User: The target is MORN repeat-containing protein 5 from Ditrysia.

Target sequence: MTDVLGGESDPELKKIAKEVPVVQDHGCFVHDTGDTYEGLFEAKKKDRSVKMHGLGAYKTAEGDIYSGIWEHDRLGFSDIAHVLYTNGAKFEGLLKDWCYSGPGKYIYPDNSVLLCDFADNAPVGKLKLLDPNGHAWLGKSEVGFAWMEASSHYYDMLDKESKTKRRSTKCKDLKESDI

Starting minibinder: SSSTPGERRREGQRQRRRFIAVILMRNPDTGRWKVRVLRLTPDAVELIAEVEYDEEPEEIPPEILEIVRRLQ

Folding the sequences together gives this model.
């Protein structure tokens, strides 16, 4: 056996290293908690890890639904998440660690709407509150509360315009001029 | 498992709390000013209190701050 069977060494120990292969597919997963996910996922062959990645919906055991574009198990990171709660409320906005974080819109079951930036689920900065009848209030977050005023454009205009219009109508009641 | 998506979700959801909105408005029928205290819970926007004033409050009245503190 004089042949050099191992003559081809691979001194290029750069190693194999390369990029870890990633498989993307669609699936349905059930967690021990009763939470479920249906949507796109990413799996790494090397360590067999699976992450929610792409369009998907996460349904909690309690019945809440978190949907949108997932990025490595994170929802609402780069794109607006949509959350539907069992009481009928909805959230549309950014999330961080499952907390409202950044721009968001909270829709109450009665269709009242809170629009603001959030930090750790708390409204921060400027806020807008819409009631179910279309009235708007604008304000700013203080420590633990917001001080808000009616949108002056609508209320101030309506009060003054209403009086002016009534007088015009009354003047047009000039059938009186009888005439 | 110690750090499942469900565990992280529950931790984040524990911080979903009440928020208080204090609204200043003018009563269109009387011309007087009103301050409304609303409690914003995960379930509803609730009217808690309403106080009228003859003049526009420039800052939150002390009795309103007291109500806000109690609701927190």
């Amino acid at each position: 056996m004089t042949d050099v069977l191992g003559g081809e060494s691979d001194p290029e120990l750069k190693k194999i290293a390369k990029e870890v292969p990633v498989v993307q597919d669609h699936g349905c997963f059930v967690h021990d908690t009763g939470d479920t996910y249906e949507g796109l996922f990413e799996a790494k062959k090397k360590d067999r890890s699976v992450k929610m990645h792409g369009l998907g919906a996460y349904k909690t055991a309690e019945g809440d639904i978190y949907s949108g574009i997932w990025e490595h198990d994170r929802l609402g990171f780069s794109d607006i998440a949509h959350v539907l709660y069992t009481n009928g409320a909805k959230f549309e906005g950014l999330l961080k660690d499952w907390c409202y974080s950044g721009p968001g819109k909270y829709i109450y079951p009665d269709n009242s709407v809170l629009l603001c930036d959030f930090a750790d689920n708390a409204p921060v900065g400027k806020l807008k509150l819409l009631d179910p009848n279309g009235h708007a209030w604008l304000g700013k977050s203080e420590v633990g509360f917001a001080w808000m005023e009616a949108s002056s454009h609508y209320y101030d205009m309506l009060d003054k315009e209403s009086k002016t219009k009534r007088r015009s109508t009354k003047c047009k009641d000039l059938k009186e001029s009888d005439i | 498992s110690s750090s499942t998506p469900g565990e992280r979700r529950r931790e984040g959801q524990r911080q979903r709390r009440r928020f208080i909105a204090v609204i200043l408005m003018r009563n269109p029928d009387t011309g007087r000013w009103k301050v409304r205290v609303l409690r914003l819970t995960p379930d509803a926007v609730e009217l808690i209190a309403e106080v009228e004033y003859d003049e526009e409050p420039e800052e939150i009245p002390p009795e309103i701050l007291e109500i806000v503190r109690r609701l927190q």

Reply: All structures and outcomes here are computed predictions, with nothing measured in a lab.

User: Binder R8 grazes target D73, D97 and W98, while V22 pairs backbones with target A146 and M148 and rests against W147. How does R8E/V22D change predicted affinity?

Reply: Predicted affinity falls, so the starting design remains the incumbent. No reliable pose emerges. A charge beside target W147 may disrupt strand pairing, though R8E could contribute.

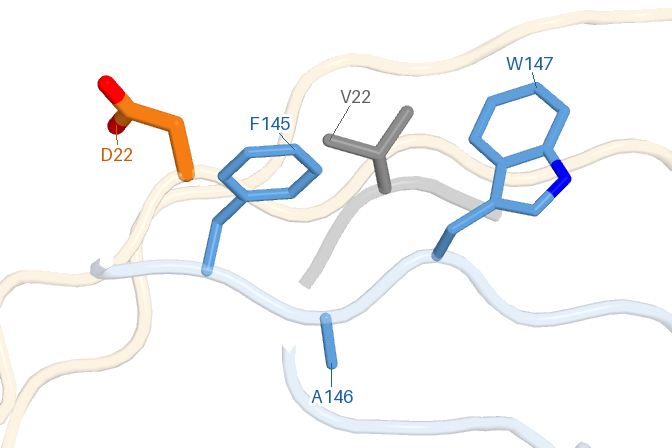
V22D overlaid on the earlier pose near target F145, A146 and W147, with the old side chain gray, the new orange and target residues blue. Here and below, any dashes link polar atoms that lie close in one sampled model; the text counts only contacts that most of the models share.

User: Binder Q13 hydrogen-bonds to target Y66 and W98, and P42's backbone to target Y106. Is binding impaired by Q13M/P42I?

Reply: No, predicted binding is preserved, and the incumbent stays. In a shifted pose, M13 loses its bonds, suggesting they are dispensable. I42 keeps the backbone bond, which needs no particular side chain.

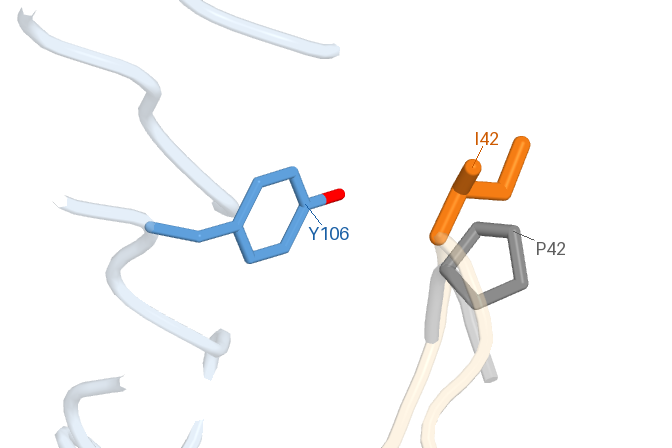
P42I beside target Y106.

User: Binder F19 lies against target P123, L127, F145 and A146, and L38 brushes target L129. What is the expected effect of F19I/L38V?

Reply: It is expected to diminish binding. The pose shifts, I19 reaches only target P123, G144 and F145, and V38 has no lasting contact. Smaller side chains probably cover this hydrophobic patch less well.

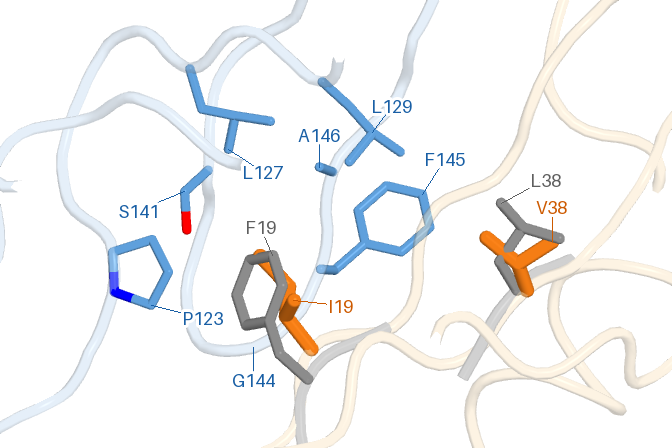
F19I/L38V with target P123, L127, L129 and F145.

User: Neither binder strand residue L47 nor loop residue E59 steadily touches the target. Is L47F/E59S likely to hurt the interaction?

Reply: No, it is predicted to help, and this mutant becomes the incumbent. F47 still has no steady partner and S59 only skims target W147, so their contacts don't explain the gain.

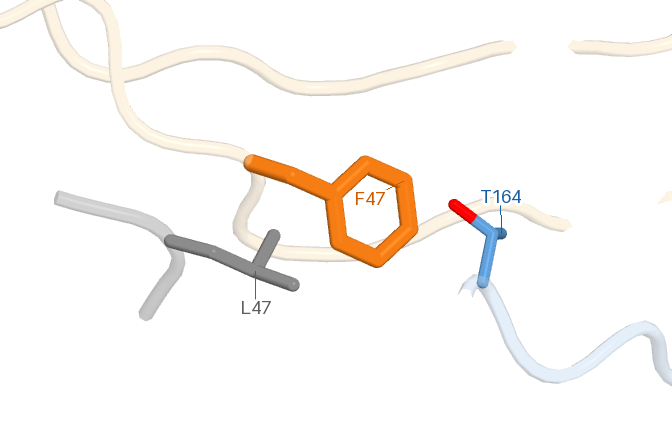
L47F with target T164.

User: Binder R17 forms a salt bridge with target D120, and F47 lacks a target partner. State how R17W/F47K alters the interaction.

Reply: The modelled interaction is diminished. The pose shifts, with W17 against target Y106, L114, N121 and P123. That packing may not repay the lost salt bridge, or K47 may unsettle the binder's fold.

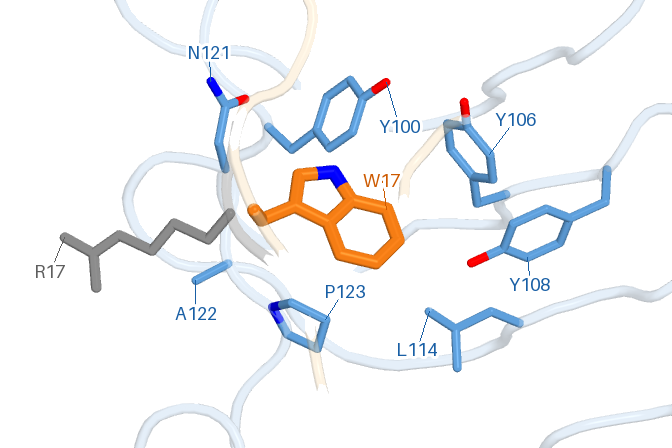
R17W among target Y106, L114, N121 and P123.

User: Binder Q13 now hydrogen-bonds to target Y66, Y85 and W98, and first-strand I23 contacts target W137. What happens to predicted affinity with Q13R/I23L?

Reply: Predicted affinity rises sharply, making this the incumbent. R13 holds no steady contact, while L23 touches both W137 and M148 of the target. The binder resettles, bringing P5 against target F29, H31 and V50. Leucine's shape may fit better, but neither change is tested alone.

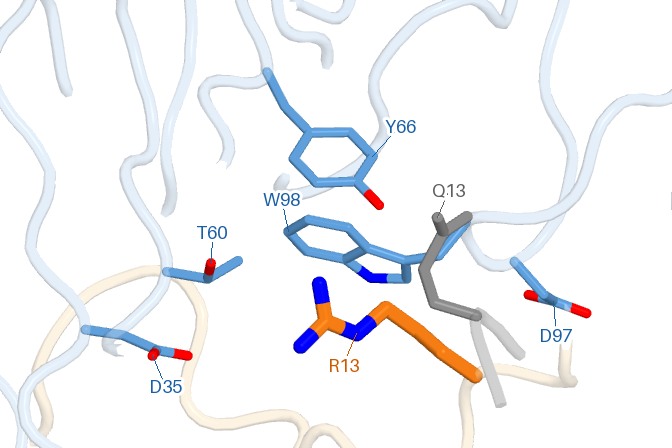
Q13R near target D35, Y66 and W98, with the old binder overlaid on the new pose.

User: Binder A21 grazes target L129, A146 and M148, and V22 pairs with the target strand beside W147. Does A21V/V22Q impair binding?

Reply: Yes, predicted binding is severely impaired. V21 meets target M148 and Q22 keeps the pairing, but the pose shifts and binder P5 loses its new contacts. Added bulk or polarity may seat the strand poorly.

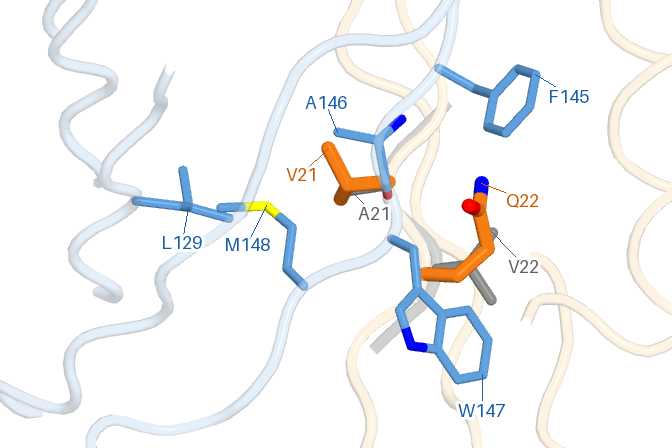
A21V/V22Q with target L129, A146, W147 and M148.

User: Binder loop residue E56 and helix residue R69 have no regular target contact. What effect is expected from E56Q/R69G?

Reply: Essentially none is expected, so the incumbent stands. The pose moves, but neither new residue engages the target, which probably explains the tolerance.

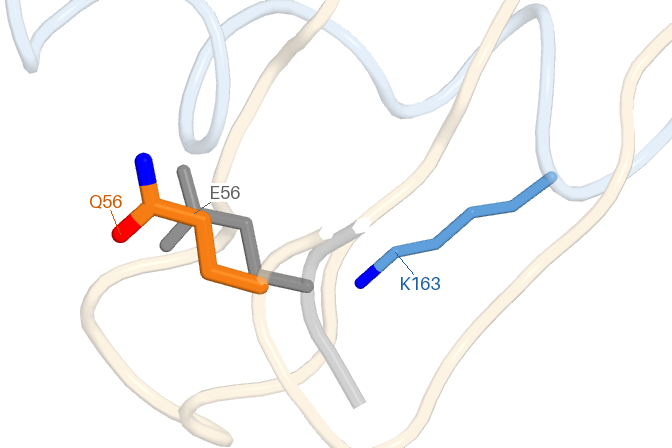
E56Q with target K163.

User: Binder L23 touches target W137 and M148. L24 touches target W147 and E149 and pairs backbones with M148. Is L23F/L24T likely to hurt?

Reply: Yes, it is predicted to hurt badly. F23 moves among target L127, L129 and W137 through G139, while T24 pairs with target L138 instead. The larger ring or the loss of leucine packing may pull the strand out of place.

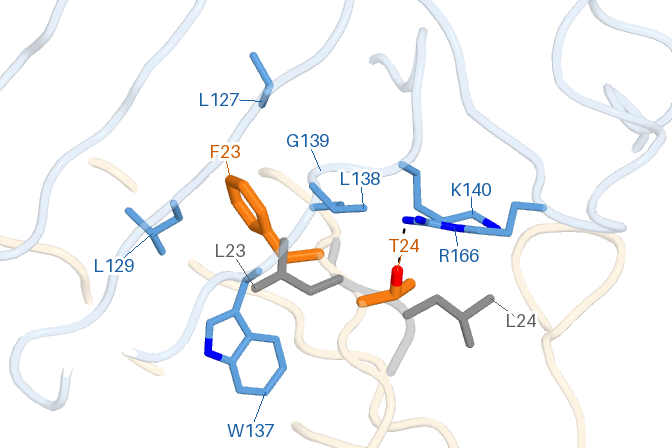
L23F/L24T near target L129, W137 and L138, with the old binder overlaid on the new pose.

User: Binder R8 leans on target W98, and S59 skims target W147. How does R8F/S59M alter the interaction?

Reply: It leaves the predicted interaction about the same, and the incumbent is kept. F8 retains target W98 and adds packing and a backbone bond to Y58, while M59 stays peripheral. Losing the bond from binder P5 to target H31 may offset the gains.

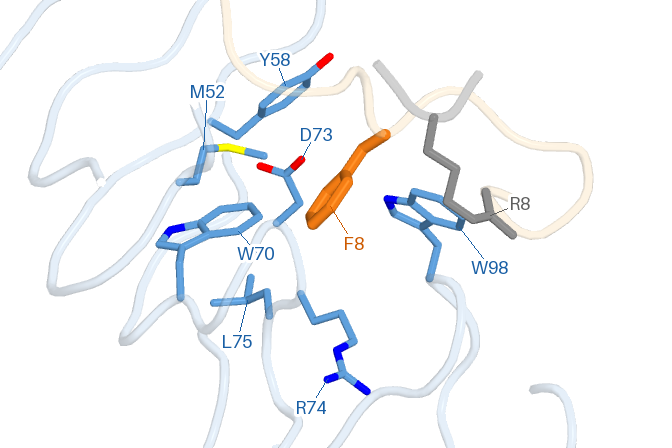
R8F near target Y58 and W98, with the old binder overlaid on the new pose.

User: Binder S2 brushes target R48, and F19 nestles among target P123, L127, S141 and G144 through A146. Describe predicted affinity after S2D/F19K.

Reply: Predicted affinity falls steeply. The binder adopts a different pose, with K19 against target W147 and D2 unengaged. The largely nonpolar site that holds the phenyl ring probably cannot accommodate a charge.

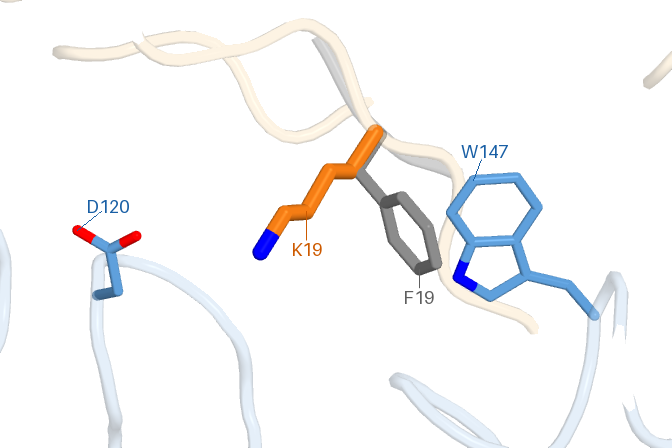
F19K with target D120 and W147, the old binder overlaid on the new pose.

User: Binder R14 touches target C99, forms a salt bridge with D120 and bonds through its backbone to N121. L23 spans target W137 and M148. Is binding impaired by R14K/L23V?

Reply: Yes, predicted binding is greatly impaired. K14 keeps the salt bridge but loses the bond to target N121, and V23 no longer reaches target M148. Binder I20 also loses its backbone bond to target G144. Either shorter side chain could be responsible.

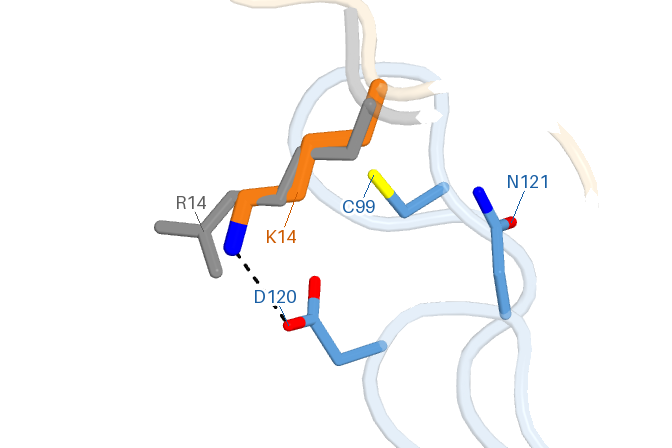
R14K with target C99, D120 and N121.

User: Binder R26 forms a salt bridge with target D159, and S59 grazes target W147. What is the expected effect of R26D/S59A?

Reply: Binding is expected to stay level, leaving the incumbent in place. D26 merely brushes target Y154, and A59 still grazes target W147. The lost salt bridge appears to contribute little.

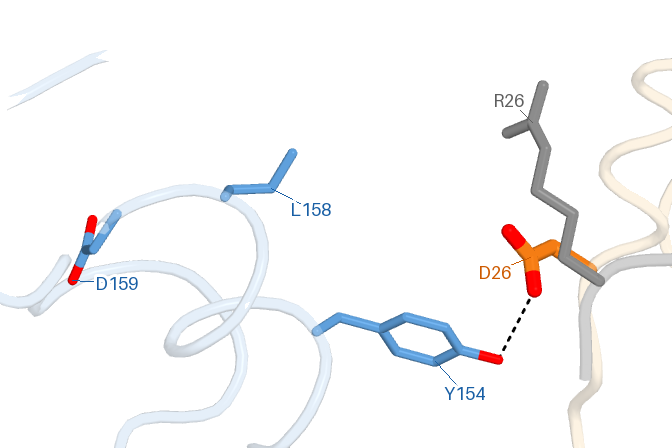
R26D near target Y154, L158 and D159.

User: Binder L40, on the second strand, sits against target Y108 and L114, while R69 has no steady partner. Would L40F/R69M hurt the interaction?

Reply: Yes, the predicted damage is large. F40 keeps target Y108 but trades L114 for L129, and M69 stays unengaged. The ring may be too bulky, since the pose shifts and binder R17 loses its salt bridge to target D120.

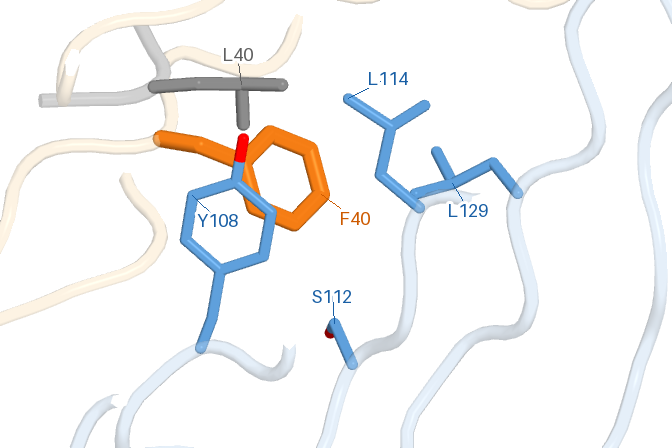
L40F among target Y108, S112, L114 and L129.

User: Binder E58 and S59 both lightly touch target W147. State how E58S/S59D alters the interaction.

Reply: The modelled interaction is essentially unaltered, and the incumbent remains. S58 has no lasting contact and D59 only skims target W147, so the position of this loop's charge seems unimportant.

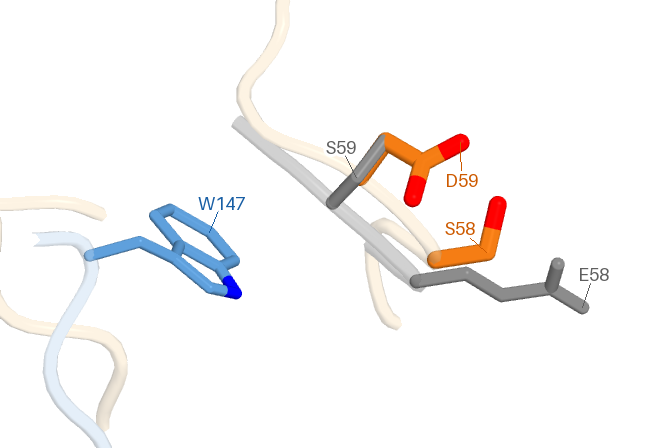
E58S/S59D near target W147.

User: Binder T41 grazes target Y108, and P57 rests on target W147. How does predicted affinity respond to T41I/P57R?

Reply: Predicted affinity drops sharply. I41 still grazes target Y108, but the pose shifts, and neither binder R57 nor V35 holds target W147. Lost packing around that tryptophan is a plausible cause, though T41I may share the blame.

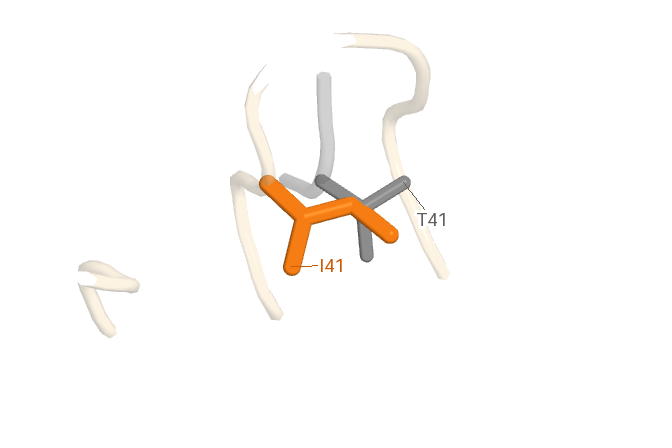
T41I, with no target residue close enough to draw.

User: Which design is best overall?

Reply: The incumbent carrying Q13R/I23L/L47F/E59S, which has a confidently modelled interface and is predicted to bind far better than the start.

Final sequence: SSSTPGERRREGRRQRRRFIAVLLMRNPDTGRWKVRVLRLTPDAVEFIAEVEYDEEPESIPPEILEIVRRLQ

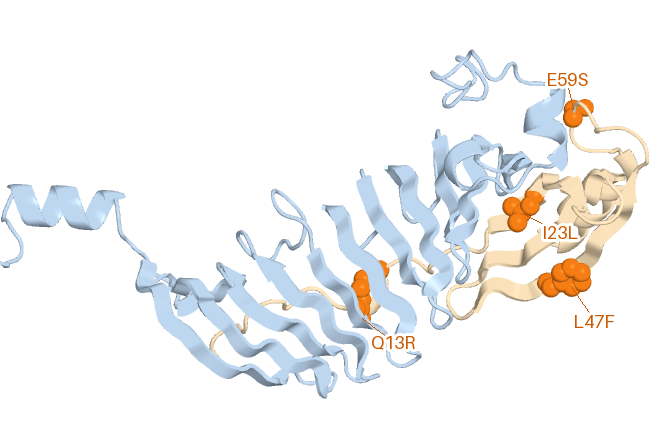
The final complex, with the target pale blue, the binder pale orange and side chains that differ from the start as orange spheres.

User: What does this target want from a binder?

Reply: The predictions favor a binder strand, residues 19 to 24, paired with the backbone of target G144, A146 and M148. They prefer an aromatic F19 in the hydrophobic patch, nonpolar V22 and L24 against target W147, and L23 spanning target W137 and M148. Binder V35, P57 and I60 also surround target W147, while L65 and V68 cover target F145. Elsewhere they favor a leucine-sized residue at binder position 40 against target Y108 and L114, and arginines at 14 and 17 facing target D120.

They disfavor charged or polar side chains at binder positions 19 and 22, smaller ones at 19 and 23, aromatic rings at 23 and 40, and arginine at 57. Binder positions 26, 42, 56, 58 and 59 look tolerant. Because the changes come in pairs, each single-position preference remains an inference.